# Editing a nanobody against a DUF636-related protein

The target was a protein annotated as related to DUF636 domain protein, from Pseudozyma flocculosa.

Target sequence: MTLHGRCLCGKVKVEVDDSKEPVTTALCHCTNCLSTSSGVASVVSILSEDSVKLSGTIKQYEDKTTSSGKALTRSFCSECGSPVSSVSPNFPGKVVLKYGLFGQDHAGKYPKPGVEIYCKNKNPWEPSIEGVKSLEGSF

Starting nanobody, numbered sequentially along the chain: EVQLVESGGGLVQTGDSLRLSCAASGSILGIQYVAWFRQAPGKQRELVARVYDDGTTDYADFAKVRFTISRDTAKQTVYLQMSSLRPEDTAVYYCAVAEGLFAYWGQGTQVTVSS

Folding the sequences together gives this model.
């Protein structure tokens, strides 16, 4: 089974093959996700590189602001700026996919997140999600 | 951490039925879905069926008619009812969940269908 997504302008395409591994989402409230989402969180999945195909007008930014000191590579659409993915040395062989790529064609159909992380950065007015584990930081 | 234990595999003949069980040691409430995968010798692992937390189901094309996935949340168990088994269904069957950011897999149960 293949899930299809795209950036705002449609020039970046994503295919997720969910036939090889379970796919889950998380809400990430880290400060970098606040900046890149322009919101209160990013919806992300961590997937094997083999399960994700990305194509189109992708530009990369090497982000050295990580707490580990190791660079994280952030990908986004060069035309419309839509966030696409990141690759971290902390998750070898994995890609962190920005689930906003499914917003154009799959709005209202996002799976319930398996976890919220960096919840120490949540505003007091943000609700809890029933049945979802909250972590103050990351794993 | 969720631990998963599959059972119900074995050697059967073409046309037989089997029911596989996947028991979870933790709560499967709030988990996005529970799925069955299979891997035949020399092949890539493939999705068979999944059941979401709202009870909806998804099947691979080869499984749509012959297999039924169901869950019993009170027993924290997911079942795969397999009917009209064929030799090409011979594989190790794995139960899997996505919990947090990581996938968790059972050890697998062998299903062998003789002609």
């Amino acid at each position: 089974m293949t899930l299809h997504g795209r950036c705002l302008c449609g020039k970046v395409k994503v295919e997720v093959d969910d036939s090889k591994e379970p796919v889950t989402t998380a809400l990430c409230h880290c400060t970098n996700c606040l900046s890149t989402s322009s919101g209160v969180a990013s919806v992300v999945s961590i997937l094997s590189e083999d399960s994700v195909k990305l194509s189109g007008t992708i530009k990369q930014y090497e982000d050295k602001t990580t707490s580990s000191g190791k660079a994280l590579t952030r990908s986004f659409c060069s035309e419309c700026g839509s966030p696409v993915s990141s690759v971290s040395p902390n998750f070898p062989g994995k890609v962190v996919l920005k689930y906003g790529l499914f917003g154009q064609d799959h709005a209202g159909k996002y799976p319930k997140p398996g976890v919220e992380i960096y919840c120490k950065n949540k505003n007091p007015w943000e609700p809890s999600i029933e049945g979802v584990k909250s972590l103050e930081g990351s794993f | 951490e969720v631990q998963l234990v599959e059972s119900g595999g074995g050697l059967v003949q073409t046309g037989d039925s089997l029911r596989l069980s996947c028991a979870a040691s933790g709560s499967i409430l709030g988990i996005q879905y529970v799925a069955w995968f299979r891997q035949a010798p020399g092949k890539q692992r493939e999705l068979v069926a999944r059941v979401y937390d709202d009870g909806t189901t998804d099947y691979a094309d080869f499984a749509k008619v012959r297999f039924t996935i169901s869950r019993d949340t009170a027993k924290q168990t997911v079942y795969l009812q397999m009917s009209s088994l064929r030799p090409e269904d011979t594989a190790v069957y794995y139960c899997a969940v996505a919990e947090g950011l990581f996938a968790y897999w059972g050890q697998g149960t062998q299903v062998t269908v003789s002609s």

All structures and outcomes described here were computed, not measured in an experiment.

## Round 1: R50F and G100A

The binder's R50, in CDR2, formed a salt bridge with target D18, while G100, in CDR3, grazed target T24, T25, G114 and V115. Together, R50F and G100A were computed to be unfavorable, so the starting sequence remained the working design. The variant could not be placed reliably on the target. Phenylalanine cannot replace arginine's charge pairing, a plausible cost, although the alanine may also have contributed.

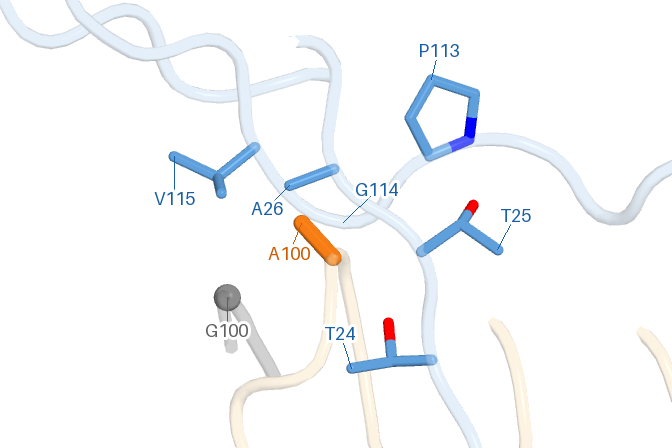
G100A laid onto the earlier design's pose near target T24, T25, G114 and V115, with the old side chain gray, the new one orange and target residues blue. Dashes in these pictures mark polar contacts in a single prediction; the discussion ignores those that don't recur across predictions.

## Round 2: Y33N and A98L

Y33, in CDR1, rested against target P22 and hydrogen-bonded to the backbone of target V23. A98, in CDR3, lay against target T24. With Y33N and A98L the modelled interaction got weaker, and both were discarded. No dependable pose emerged. Asparagine lacks tyrosine's reach and its flat surface for contacting proline, and leucine may have crowded the target loop.

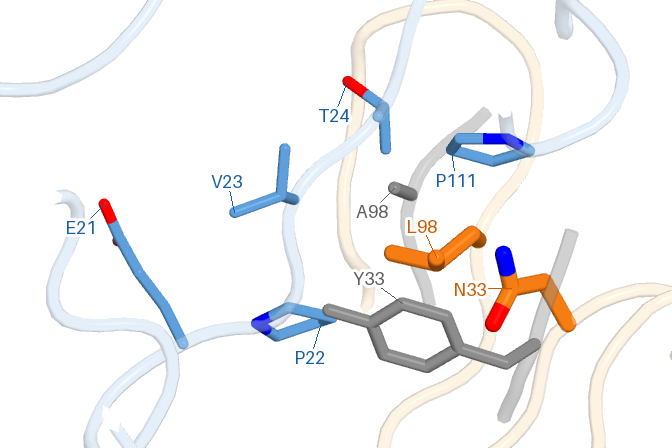
A98L and Y33N beside target P22, V23 and T24.

## Round 3: G30N and F102R

G30, in CDR1, brushed target G131, and F102, in CDR3, leaned on target F139. The combination of G30N and F102R was predicted to be neutral and was not adopted. N30 met target K133, R102 only skimmed target T24, and the binder's L101 gained contact with target T25. These gains may have offset the lost aromatic contact, or that contact may have mattered little.

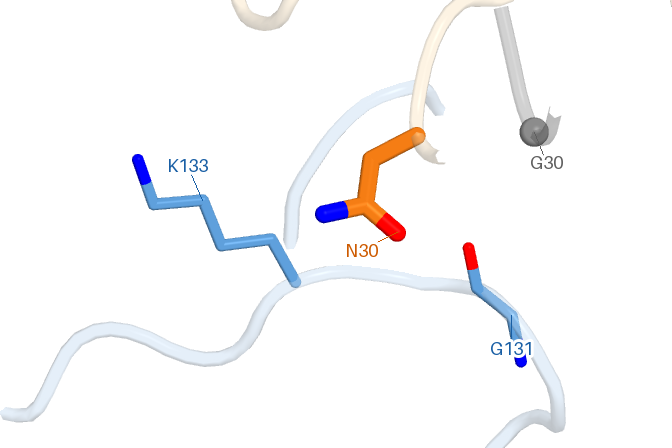
G30N with target G131 and K133.

## Round 4: D58N and A98Y

D58N removed the charge from a CDR2 residue touching target M1, and A98Y put a large ring where alanine met target T24. The calculation disfavored the pair, leaving the working design unchanged. The variant's position on the target was uncertain. Asparagine preserves aspartate's shape, so crowding by tyrosine seemed the likelier cause, though it was not tested alone.

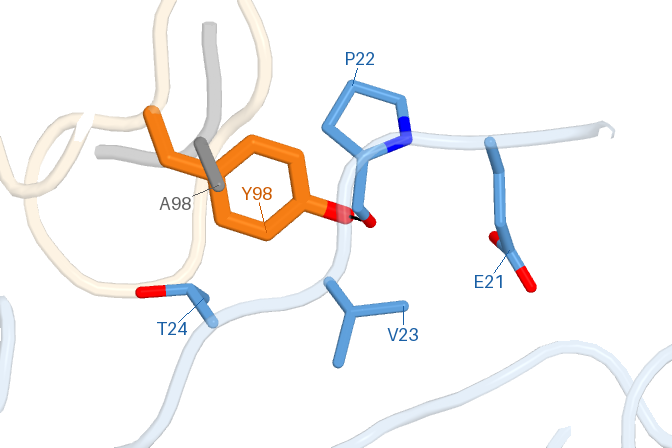
A98Y beside target E21, P22, V23 and T24.

## Round 5: Q32Y and A98S

Q32, in CDR1, fitted against target T24, K112 and P113, hydrogen-bonding to T25 and to the backbones of T25 and K112. A98 adjoined target T24. Q32Y with A98S was predicted to be deleterious, and neither was kept. No convincing complex was modelled. Serine adds little bulk, whereas a rigid tyrosine probably could not reproduce the hydrogen bonds of glutamine's amide.

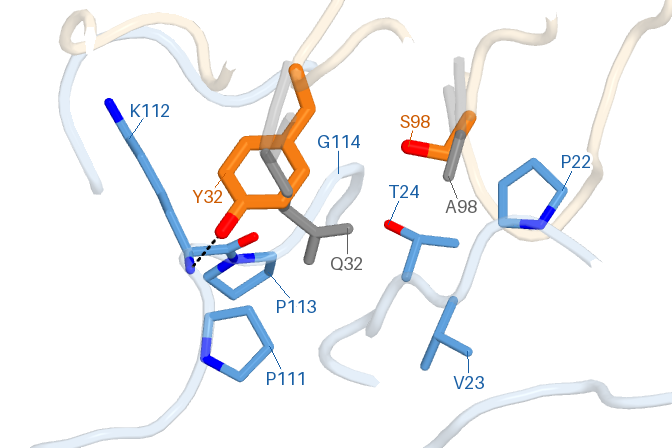
Q32Y and A98S near target T24, K112 and P113.

## Round 6: Y59L and L101T

Y59, in CDR2, had only glancing contact with target M1, while L101, in CDR3, nestled among target I46, V115 and F139. Y59L and L101T were computed to be unfavorable and were set aside. The pose became unreliable. Shorter, more polar threonine would probably cover this hydrophobic patch poorly, though a cost from Y59L could not be excluded.

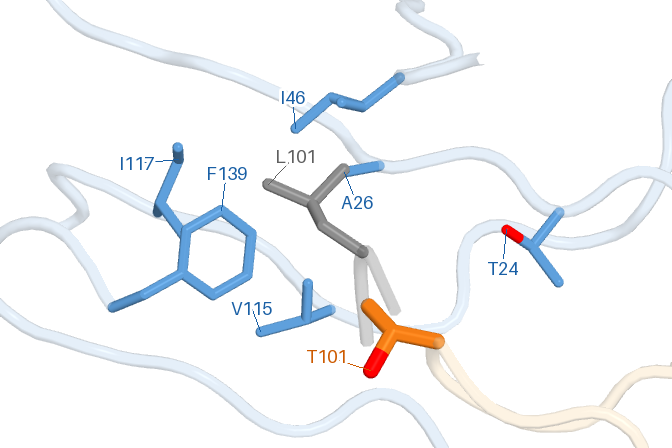
L101T facing target I46, V115 and F139.

## Round 7: V34T and V97L

V34, in CDR1, made no consistent contact with the target, and V97, in CDR3, just reached target P22. The calculation favored V34T with V97L, and both entered the working design. Neither new residue touched the target consistently, and the binder's D58 drew back from target M1. The contacts did not explain the gain, which might have come from how the binder supported its own loops.

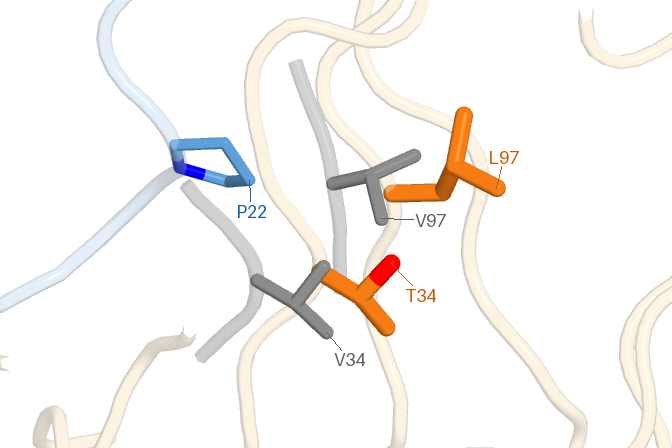
V97L and V34T with target P22.

## Round 8: L29Y and Q32N

Both edits fell in CDR1. L29 grazed target K133, while Q32 touched target T24, P113 and G114 and hydrogen-bonded to T25, including its backbone. The modelled interaction got weaker with L29Y and Q32N, so both were dropped. No trustworthy pose remained. Asparagine keeps the amide but is one carbon shorter and may have fallen short of T25; the added bulk at position 29 was another possible cause.

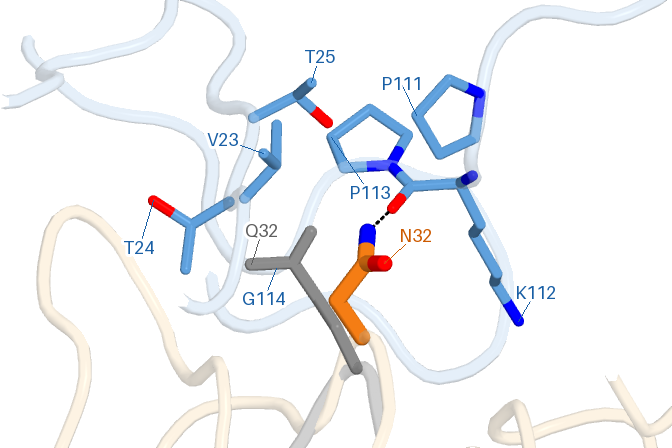
Q32N near target T24, T25, P113 and G114.

## Round 9: A98N and F102I

In CDR3, A98 now sat in light contact with target P22 and T24, and F102 lay against target F139. A98N with F102I was predicted to be strongly deleterious and was rejected. The variant found no well-defined placement. Since position 102 had accepted arginine in round 3, suspicion fell more on position 98, although branched isoleucine could have strained the loop.

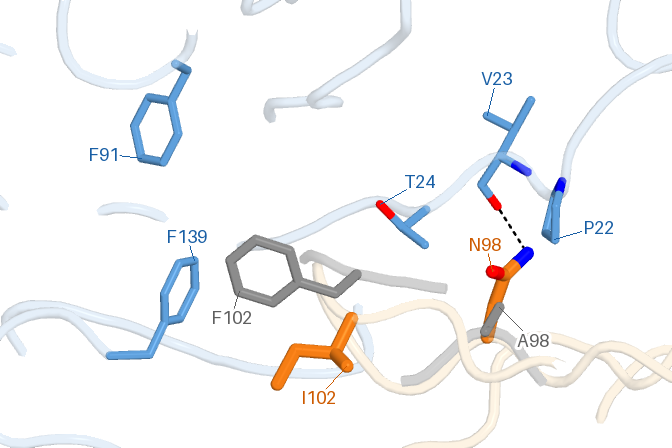
A98N and F102I near target P22, T24 and F139.

## Round 10: Y33P and L101D

Y33 covered target P22 and V23 and hydrogen-bonded to the V23 backbone, while L101 contacted target A26, I46 and F139. Y33P and L101D were computed to be highly unfavorable, and the working design stayed as it was. The modelled pose could not be trusted. Either edit might account for this: proline removes the tyrosine ring and constrains the backbone, and aspartate brings a charge to a nonpolar surface.

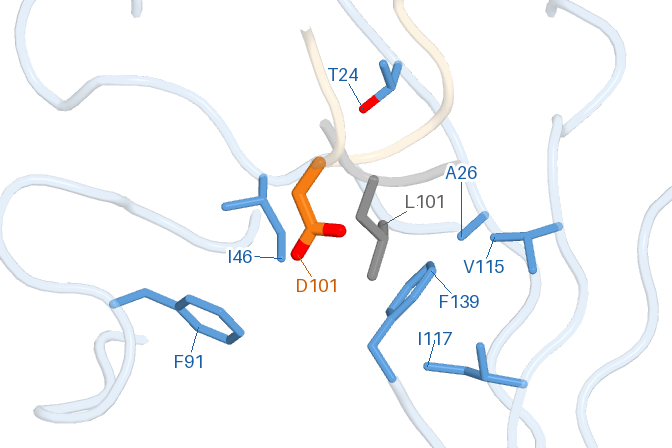
L101D laid onto the earlier design's pose, facing target A26, I46 and F139.

## Round 11: T56S and E99Q

T56, in CDR2, had no lasting target contact, whereas E99, in CDR3, formed a salt bridge with target K133. T56S and E99Q left the modelled interaction essentially unchanged and were not carried forward. S56 stayed clear of the target, Q99 brushed target T24, and the binder's G30 gained a backbone-to-backbone hydrogen bond with target G131. The salt bridge from position 99 appeared dispensable, perhaps because exposed charge pairs compete with water or because the new bond compensated.

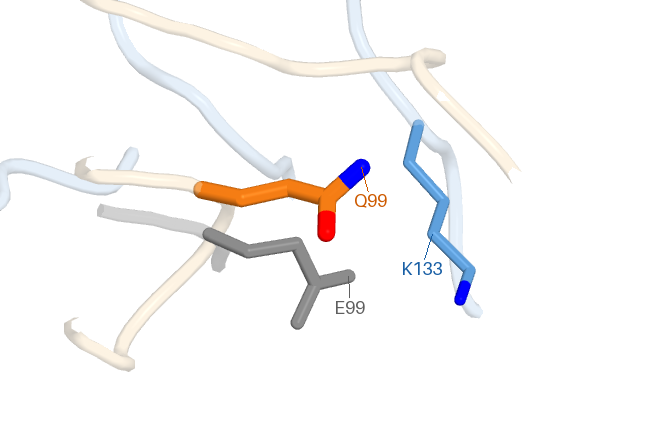
E99Q with target K133.

## Round 12: G30L and Y33F

G30 lightly touched target G114 and K133, and Y33 still lay over target P22 and V23, hydrogen-bonding to the latter's backbone. The calculation strongly disfavored G30L with Y33F, and neither was retained. No credible pose was found. Phenylalanine keeps the ring but loses the hydroxyl, suggesting that tyrosine's hydrogen bonding mattered. However, leucine might have been unsuitable at position 30 even though asparagine had been tolerated.

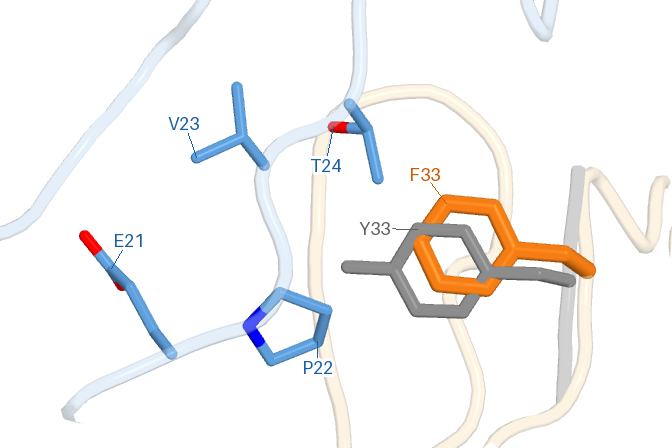
Y33F beside target P22 and V23.

## Round 13: D58L and E99L

D58L and E99L replaced acidic residues with leucine; D58 had been skimming target M1, and E99 pairing with target K133. The pair was predicted to be beneficial and joined the working design. L58 settled against target M1, while L99 only grazed target T24. The binder's L101 exchanged target I46 for V115, and its Y33 lost close packing with target V23. Leucine's nonpolar match with methionine was a plausible source of the gain, and the salt bridge again seemed expendable, but the edits were not separated.

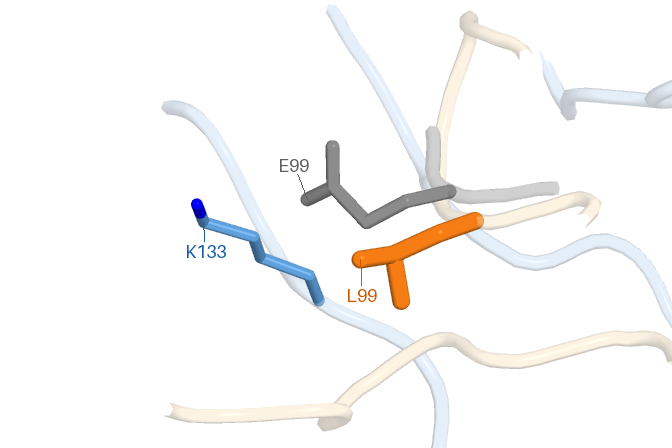
E99L with target K133.

## Round 14: A98Q and F102V

A98 lay in loose contact with target P22, V23 and T24, and F102 rested on target F139. With A98Q and F102V the modelled interaction got much weaker, so both were discarded. The binder had no dependable placement. Every replacement of A98 had been larger and had accompanied a predicted loss, consistent with limited room, although each came with another edit. Here, branched valine at position 102 could have shared the blame.

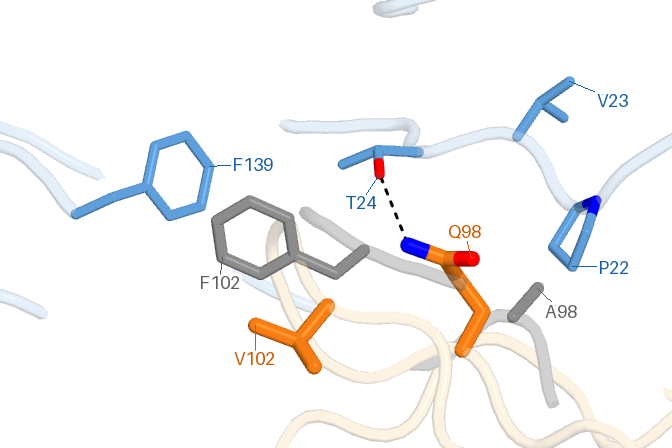
A98Q and F102V near target P22, V23, T24 and F139.

## Round 15: L29S and L97V

L29 by now leaned against target K133, and L97 just reached target P22. L29S, combined with the reversion L97V, was computed to be unfavorable, and the working design kept both leucines. S29 merely brushed target G131, while V97 touched P22 as lightly as before. Serine probably lost useful contact with the lysine's hydrocarbon stem, and the reversion may have undone part of the gain from round 7.

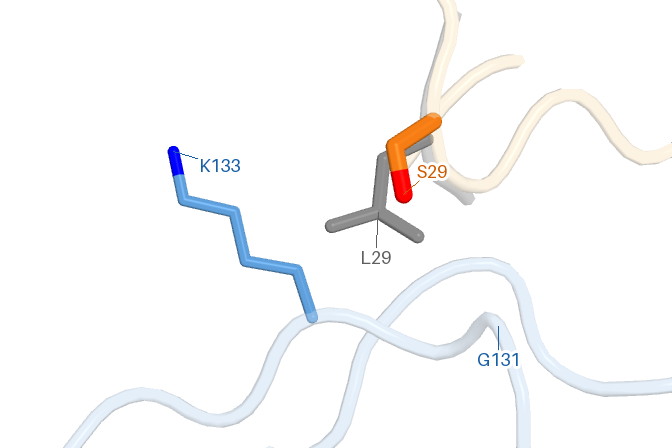
L29S with target G131 and K133.

## Round 16: G100D and A103G

In CDR3, G100 grazed target T24, T25, G114 and V115, while A103 rested on target P22. The modelled interaction got much stronger with G100D and A103G, and both were adopted. D100 formed a salt bridge with target K133, touched target F139 and hydrogen-bonded through its backbone to target T24. G103 only skimmed target P22 and T24. The binder's L101 moved from target V115 back to I46, and its F102 left target F139 for I46.

Aspartate probably helped by pairing with the lysine that position 99 had released, and glycine may have let the loop rearrange. Neither edit could be credited alone.

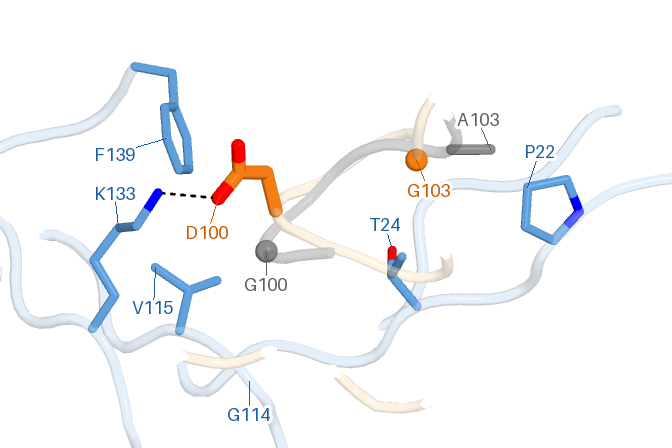
G100D and A103G near target P22, T24, K133 and F139.

## Round 17: F102D and G103L

F102 now lay against target I46 and K94, and G103 passed close to target P22 and T24. F102D with G103L was strongly disfavored by the calculation, and both were rejected. No reliable pose survived. Aspartate might in principle have paired with K94, but it offered little nonpolar surface to I46, and leucine may have obstructed the loop conformation that glycine allowed.

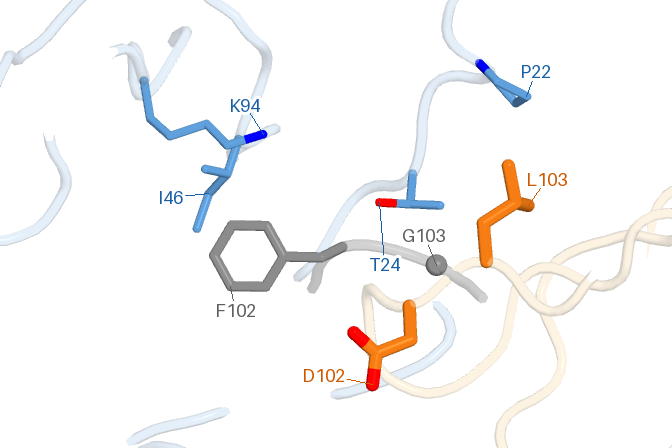
F102D and G103L near target P22, T24, I46 and K94.

## The final design and what the target wants

The best design came from round 16 and carried V34T, D58L, V97L, E99L, G100D and A103G. Its interface was modelled with confidence, and its predicted interaction was much stronger than that of the starting nanobody.

Final sequence: EVQLVESGGGLVQTGDSLRLSCAASGSILGIQYTAWFRQAPGKQRELVARVYDDGTTLYADFAKVRFTISRDTAKQTVYLQMSSLRPEDTAVYYCALALDLFGYWGQGTQVTVSS

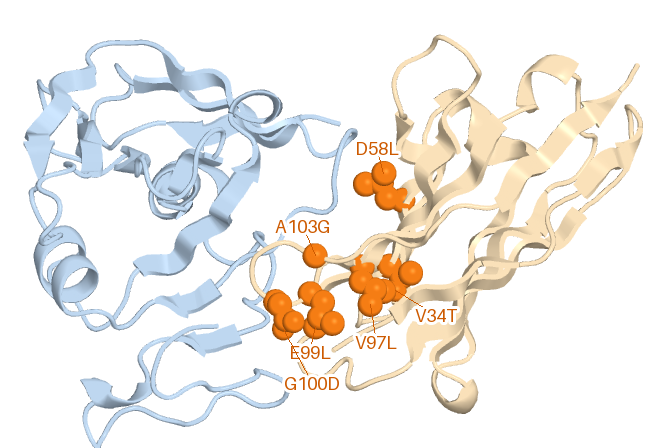
The whole final complex, with the target pale blue, the binder pale orange and side chains that differ from the start as orange spheres.

The predictions favored a binder that followed the target loop from D18 to T25. Binder Q32 supplied a long amide for hydrogen bonds to target T25 and the K112 backbone, and Y33 offered a ring to target P22 and a hydrogen bond to the V23 backbone. Binder R50 paired with target D18, while framework residues F37, L47, A96 and W105, which were never edited, lined target S19 to P22.

Elsewhere, the favored design presented large nonpolar side chains: binder L101 and F102 at the patch around target I46, with L101 also reaching F139, and L58 at target M1. Target K133 was met by binder L29 and by an acid at position 100, while the acid at 99 appeared unnecessary. Binder T34 and L97 were favored together without a clear interface role.

Because all edits came in pairs, preferences at single positions remained inferences. On that basis, the predictions favored keeping binder positions 98 and 103 small, and avoiding replacement of Q32, Y33 or R50, short polar residues at 101, and branched valine, isoleucine or acidic aspartate at 102.